# Design review of a nanobody against a DUF4219 domain-containing protein

A cysteine, the only one in the target sequence, sits on a helix in the middle of the site, with lysines on one side and, beyond a nearby tyrosine, an acidic stretch on the other. The target is a DUF4219 domain-containing protein from Pentapetalae, and the binder is a 116-residue nanobody. All structures and binding outcomes here are computed predictions, not laboratory measurements.

Target sequence: MASNNVPFQVPVLTKSNYDNWSLRMKAILGAHDVWEIVEKGFIEPENEGSLSQTQKDGLRDSRKRDKKALCLLYQGLDEDTFEKVVEATSAKEAWEKLRTSYKGADQVKKVRLKTLRG

Starting nanobody: QVQLVESGGGLVRTGGSLRLSCAASGSISRSPIFKWYRQAPGLQREWIATILTKDLIDYASSVEGRFTGSRENEETVYLYLNNLEPEDTAVYYCEVRDWRTGQTYWGQGTQVTVSS

Modelled complex:
């Protein structure tokens, strides 16, 4: 069981700190035992009624872990970014949207800074 | 500035139920995140729930299954306390965080007392 003493403060994502933010956030998600569901995702069935009881139990666990991961991720976002990713259907989708949006912007800033110095 | 007012506390017997509410006023960002905490005499403040959206609510293990959070709108959240036990006696607080400044705001709290 994960400890209730794990900090609830999460790093704040900015346009210039994606690499550091992602490393710290992965560590927090790992401490809450939810990084795997973010990394690998899970399958949401179209018809839950056709699942066996074992499949329903596994699905319930995946949804719980996914919800926990989303709660942690969203607390590190500004309001505009939160609004853009809240439509994601999973923590994996939210994570990938953030990576695509911010990793590219971070790399562009680093290249521009080197150019200005050179 | 944001002001938070908790209400709905009171005296209830073991096994009883209460509905706590938290209402925010002032300059409130869109989709603020609310949290519920409680503090029993002589103990540290304990996190009990985080309410992000109407459908995305996280609970401490100590209250999961007995307490239910809900969100009415951008300014008001509830905490339904069911199957109350004397150990649930505490002052209950809500908190909201201002996304722009990172500053948190707390209410004055509402007392819940569970008698045998």
């Amino acid at each position: 069981m994960a400890s209730n003493n794990v900090p609830f403060q999460v790093p704040v994502l900015t346009k210039s700190n994606y690499d550091n933010w992602s490393l710290r956030m992965k560590a927090i998600l790992g401490a809450h035992d939810v990084w795997e569901i973010v990394e690998k995702g899970f399958i949401e069935p179209e018809n839950e009624g056709s699942l066996s009881q074992t499949q329903k139990d596994g699905l319930r666990d995946s949804r719980k872990r996914d919800k926990k991961a989303l709660c942690l991720l969203y607390q590190g976002l500004d309001e505009d970014t939160f609004e853009k990713v809240v439509e994601a259907t999973s923590a994996k989708e939210a994570w990938e949207k953030l990576r695509t949006s911010y990793k590219g912007a971070d790399q562009v800033k680093k290249v521009r800074l080197k150019t200005l110095r050179g | 500035q944001v002001q938070l007012v908790e209400s709905g506390g009171g005296l209830v017997r073991t096994g009883g139920s209460l509905r706590l509410s938290c209402a925010a006023s002032g300059s409130i960002s869109r989709s603020p995140i609310f949290k519920w905490y409680r503090q029993a005499p002589g103990l540290q403040r304990e996190w009990i729930a985080t309410i992000l959206t109407k459908d995305l609510i996280d609970y401490a293990s100590s209250v999961e299954g007995r307490f239910t959070g809900s969100r009415e709108n951008e300014e008001t959240v509830y905490l339904y306390l069911n199957n109350l036990e004397p150990e649930d006696t505490a002052v209950y607080y809500c908190e909201v965080r201002d996304w722009r400044t990172g500053q948190t705001y707390w209410g004055q709290g509402t007392q819940v007392t569970v008698s045998s």

Numbering is sequential along each chain and follows no antibody scheme. Every substitution is in the binder, and each trial is compared with the parent sequence, meaning the best design up to that point.

Trial 1. L52I+D98V changes a CDR2 leucine that rests against target C71 and Y74, and a CDR3 aspartate with no lasting target contact. My guess from the prediction is that the pair strengthens binding, and both substitutions enter the parent sequence. I52 keeps the leucine's partners and adds target F82, while V98 makes no consistent contact. Isoleucine may fit this nonpolar patch better, but the effects of the two substitutions cannot be separated.

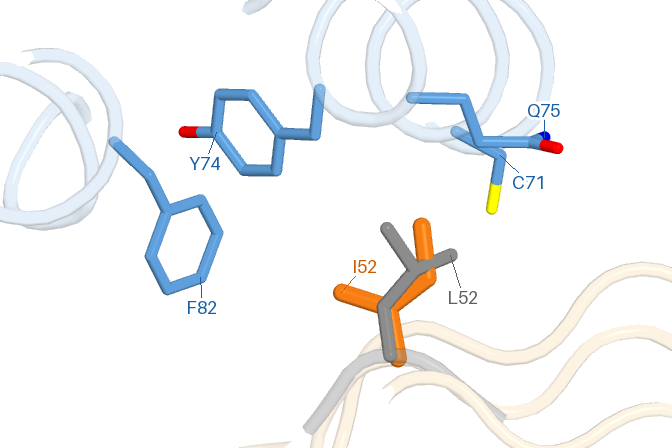
L52I is shown with the old side chain in gray, the new one in orange, and target C71, Y74, Q75 and F82 in blue. Dashes in these pictures mark polar contacts in a single prediction; the discussion ignores those that don't recur across predictions.

Trial 2. R97K replaces a CDR3 arginine that hydrogen bonds to the backbone of target Q75. For this binder, the predicted association is on par with that of the parent sequence, which stays as it is. K97 only grazes Q75, suggesting that the arginine's hydrogen bond is dispensable, at least while a positive charge remains.

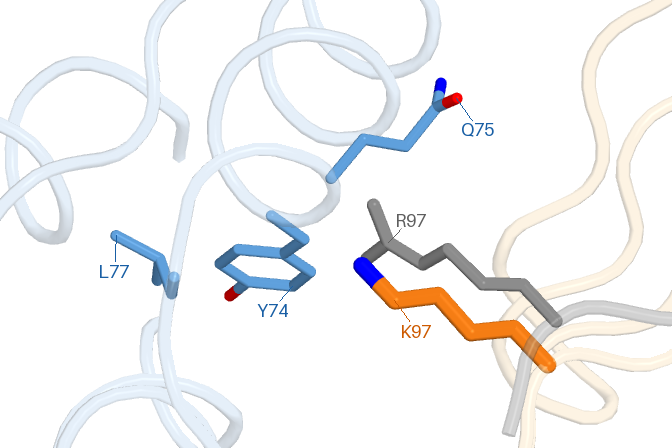
R97K is shown beside target Y74, Q75 and L77.

Trial 3. S31H replaces a CDR1 serine that just brushes target F82. By prediction, it may render the binder far more potent at binding, and it is carried forward. H31 lies against target F82 and E83 and hydrogen bonds to E83, although binder W99 loses its contact with F82. The imidazole probably suits this spot because it offers both a flat face for the aromatic ring and a donor for the carboxylate.

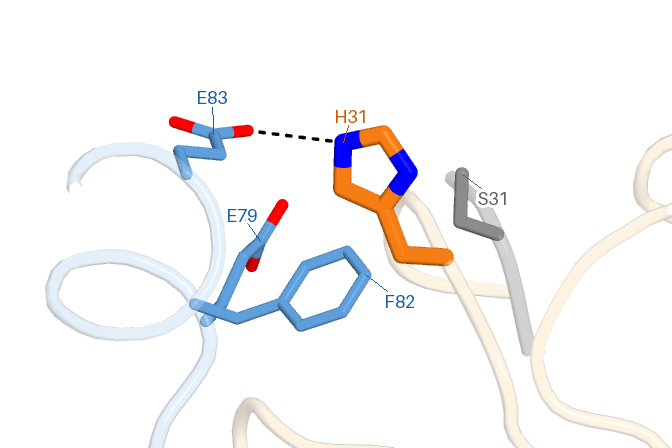
S31H is shown with target E79, F82 and E83.

Trial 4. R97L+W99Y changes two CDR3 residues, the arginine bonded to the target Q75 backbone and a tryptophan resting on target E79. I expect the pair to weaken binding, and it is dropped. L97 has no persistent contact, and Y99 takes over the bond to the Q75 backbone. Losing a positive charge near an acidic surface could be the cost, as could the smaller ring.

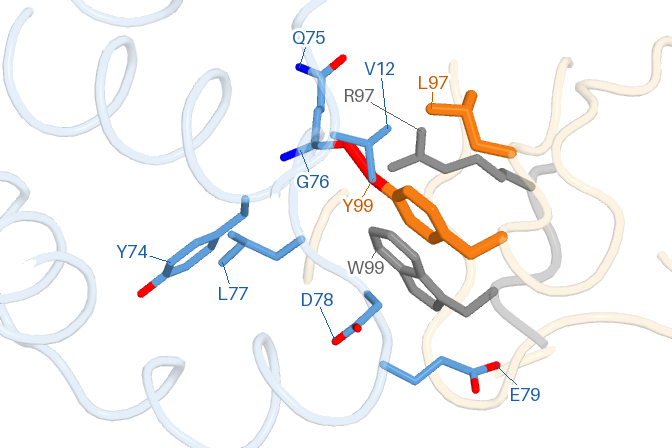
R97L+W99Y is shown with target V12 and the stretch from Y74 to E79.

Trial 5. Q103R alters a CDR3 glutamine that has no regular partner on the target. Modelled association is disfavored relative to the parent sequence, so Q103 stays. The arginine finds no partner either, and the contacts do not explain the result.

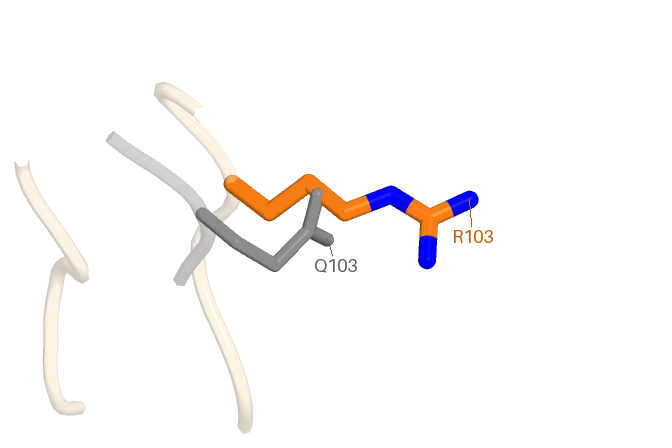
Q103R is shown with no target residue near enough to draw.

Trial 6. I52Q replaces the CDR2 isoleucine seated among target C71, Y74, Q75 and F82. The variant is predicted to be far less potent at binding and is discarded. It cannot be placed reliably on the target, so its contacts are unknown. A likely reason is that a polar amide gives up water for little return in a largely nonpolar patch.

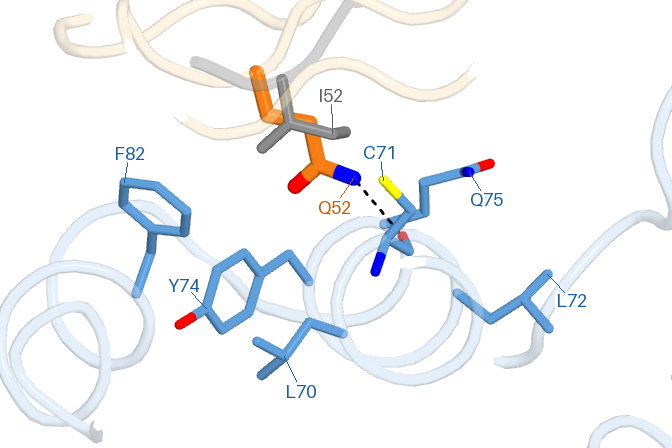
I52Q is shown with target residues including C71, Y74, Q75 and F82.

Trial 7. I33T changes a CDR1 isoleucine that leans on target Q75. My reading of the prediction is that binding weakens, and I33 is retained. T33 no longer holds a contact with the target, probably because the smaller, more polar side chain leaves a gap beside Q75.

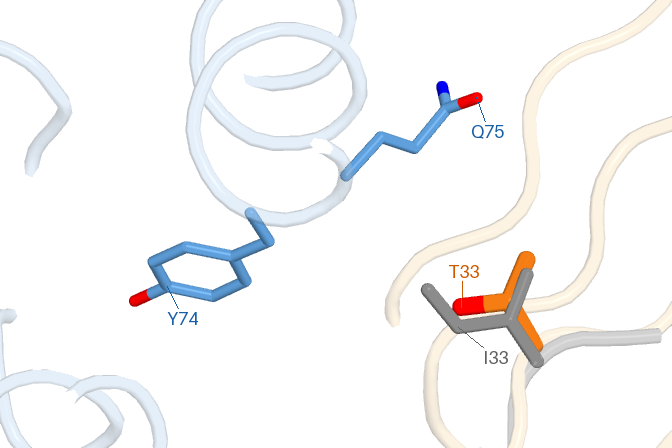
I33T is shown next to target Y74 and Q75.

Trial 8. L56V shortens a CDR2 leucine that spans target K67, L70, C71 and Y74. Computed association is about level with that of the parent sequence, which keeps L56. V56 loses K67 but holds the other three; elsewhere, binder E64 gains packing against target K64 and binder W47 leaves target P7. A smaller aliphatic side chain appears sufficient to cover this face of the helix.

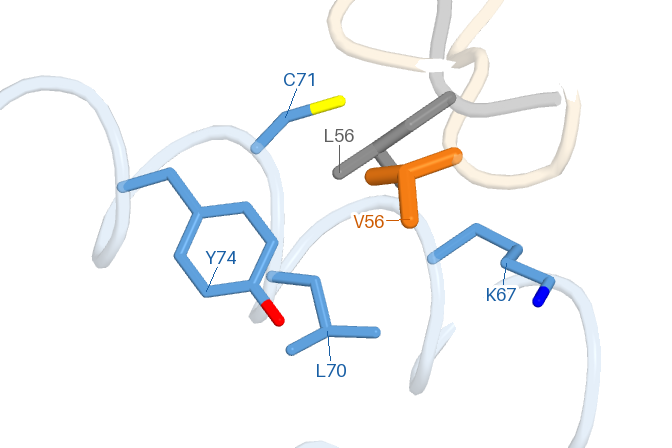
L56V is shown against target K67, L70, C71 and Y74.

Trial 9. T50I replaces a CDR2 threonine that sits against target Q75. In the model it renders the binder less potent at binding, and it is not kept. I50 still touches Q75, so the contacts give no clear cause. Added bulk or the missing hydroxyl may be unwelcome beside the glutamine's amide.

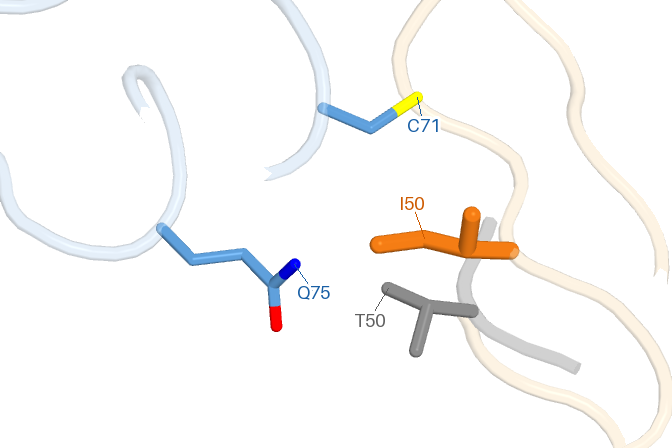
T50I is shown with target C71 and Q75.

Trial 10. L56F puts an aromatic ring in place of the leucine lying across target K67, L70, C71 and Y74. I expect it to weaken binding greatly, and the parent sequence stands. F56 touches the same four residues, so no lost partner accounts for the drop. Since valine is tolerated, the rigid ring may simply be too large to sit well here.

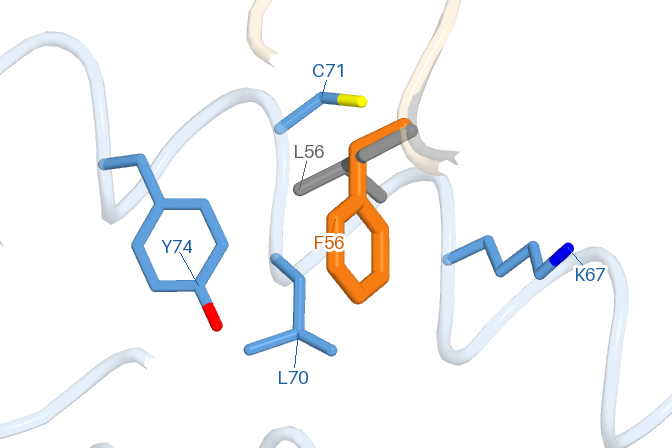
L56F is shown against target K67, L70, C71 and Y74.

Trial 11. W99R replaces the CDR3 tryptophan whose one regular partner is target E79. Predicted association is strongly favored over that of the parent sequence, and R99 is carried forward. It hydrogen bonds to the backbone of target Y74 and L77 and lies along D78, E79 and F82. The guanidinium probably satisfies exposed carbonyls where the helix ends, with its charge complementing the acidic loop.

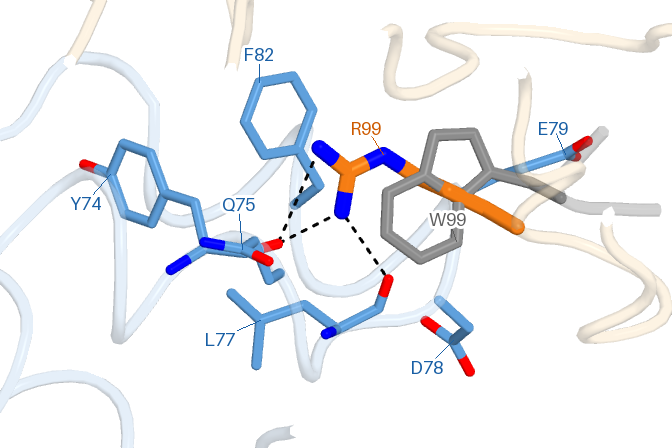
W99R is shown with target Y74, Q75, L77, D78, E79 and F82.

Trial 12. R30I+L56E alters both CDR1 and CDR2. Binder R30 forms salt bridges with target E79, D80 and E83 and also meets E79 through packing and a backbone hydrogen bond, while binder L56 covers target K67, L70, C71 and Y74. The pair is predicted to leave the binder far less potent at binding, and it is dropped. No dependable bound arrangement emerges. Removing the salt bridges or pressing a carboxylate onto a nonpolar surface could each be responsible.

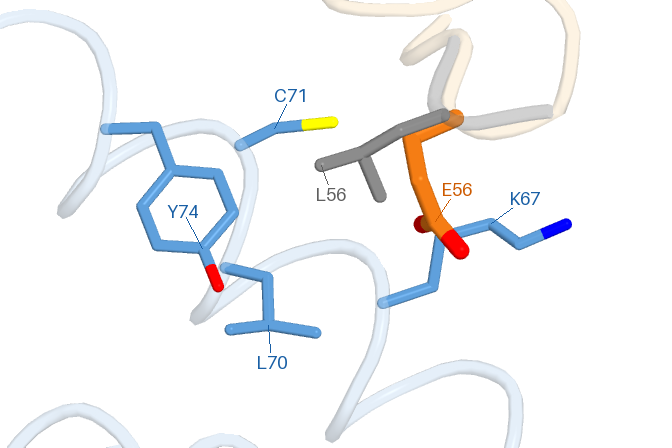
L56E, with the variant laid onto the earlier design's pose, is shown with target K67, L70, C71 and Y74.

Trial 13. R99I replaces the arginine that bonds to the target Y74 and L77 backbone and rests along D78, E79 and F82. My guess from the model is that binding weakens sharply, so R99 stays. I99 reaches only target V12. Binder S29 and H31 gain packing on target E79, and binder R100 forms a salt bridge with it, but these apparently cannot replace the arginine's bonds and packing.

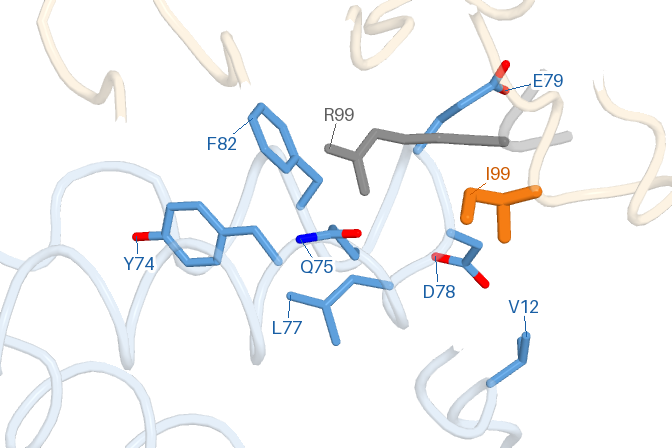
R99I is shown with target residues including V12, Y74, L77, E79 and F82.

Trial 14. R99L puts leucine in place of the same backbone-bonded arginine. Predicted association is disfavored, and the parent sequence is unchanged. L99 keeps the packing on target D78, E79 and F82 without either hydrogen bond, while binder Y37 and E46 pick up target P7 and N5, respectively. The retained packing may explain why leucine costs less than isoleucine.

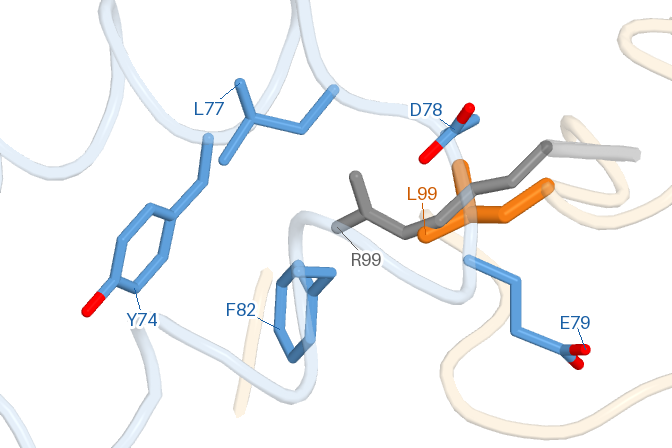
R99L is shown with target Y74, L77, D78, E79 and F82.

Trial 15. I57V trims a CDR2 isoleucine that only skims target K67 and C71. The binder is predicted to be about equally potent at binding, and I57 remains. V57 keeps just a faint contact with C71, consistent with a peripheral position where one methyl group matters little.

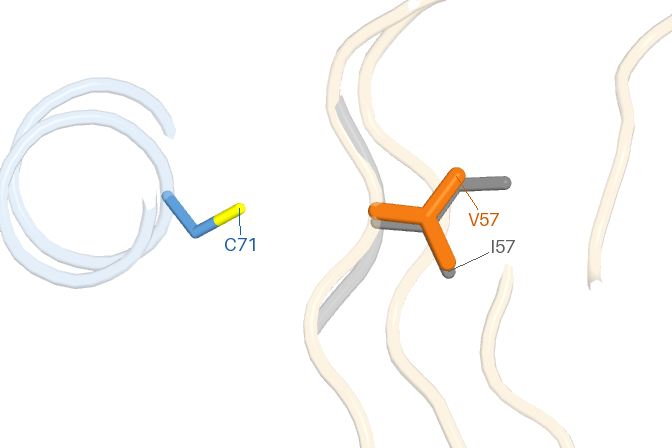
I57V is shown near target C71.

Trial 16. R99N puts a short, neutral amide in place of the arginine that reaches the target Y74 and L77 backbone. I expect much weaker binding, and the substitution is discarded. The binder shifts on the target, and N99 makes only glancing contact with target E79. Asparagine can donate hydrogen bonds, but it probably lacks the reach for either the bonding or the packing.

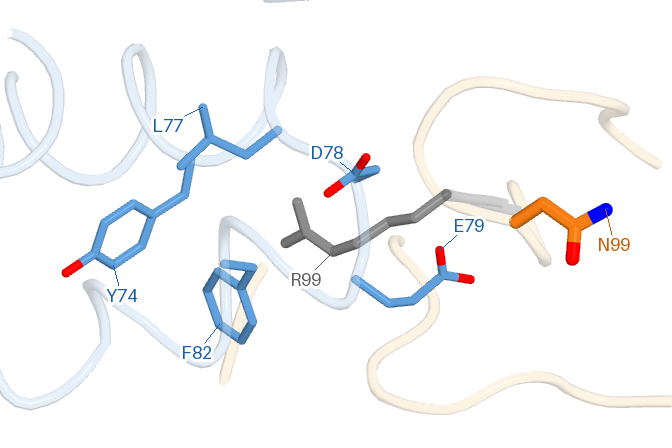
R99N is shown with target Y74, L77, D78, E79 and F82.

Trial 17. R99K swaps in lysine for the arginine engaged with target Y74, L77, D78, E79 and F82. Computed association is disfavored relative to the parent sequence, which keeps R99. K99 preserves both backbone hydrogen bonds and the packing on E79 and F82, but loses D78. Length and charge seem to supply part of what is needed, with the broad, flat guanidinium fitting more fully.

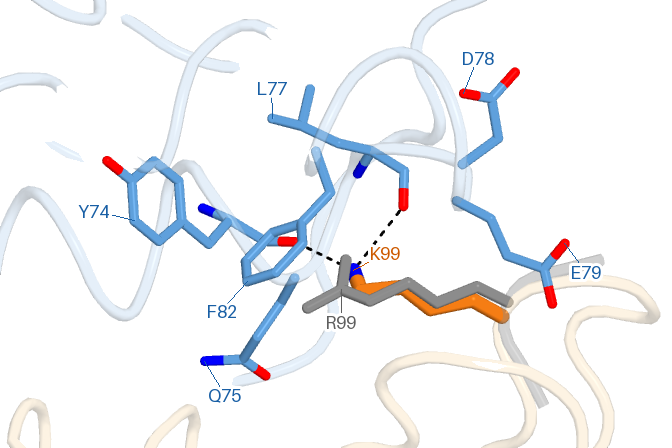
R99K is shown with target Y74, Q75, L77, D78, E79 and F82.

The best design overall comes from trial 11 and carries S31H+L52I+D98V+W99R. It is predicted to bind far better than the starting nanobody, and its interface is modelled with confidence.

Final nanobody: QVQLVESGGGLVRTGGSLRLSCAASGSISRHPIFKWYRQAPGLQREWIATIITKDLIDYASSVEGRFTGSRENEETVYLYLNNLEPEDTAVYYCEVRVRRTGQTYWGQGTQVTVSS

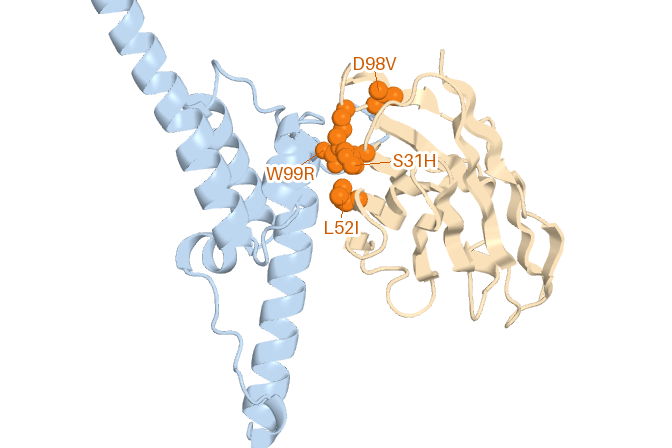
The final complex is shown with the target in pale blue, the binder in pale orange, and the side chains changed by S31H+L52I+D98V+W99R as orange spheres.

Against this target, the predictions favor aliphatic side chains over the helix bearing C71 and Y74, and hydrogen bond donors and positive charge toward the acidic stretch that follows. The clearest gains come from arginine at binder position 99, reaching the target Y74 and L77 backbone, and histidine at 31, meeting target F82 and E83. Isoleucine suits binder positions 52 and 33, leucine or valine suits 56, and threonine is preferred to isoleucine at 50. Lysine at 97 and valine at 57 are tolerated without gain. The modelled interface also includes salt bridges from binder R30 to the target's acidic residues and from binder D58 and E64 to target K68 and K64, plus a hydrogen bond from binder K35 to target Q75, although no trial tests these alone.

The predictions argue against the polar replacements tried at binder positions 52 and 33, an aromatic ring at 56, arginine at 103, and the combination R30I+L56E. They also favor leaving R99 in place, since lysine and leucine both fall short of it, and isoleucine and asparagine fall far short.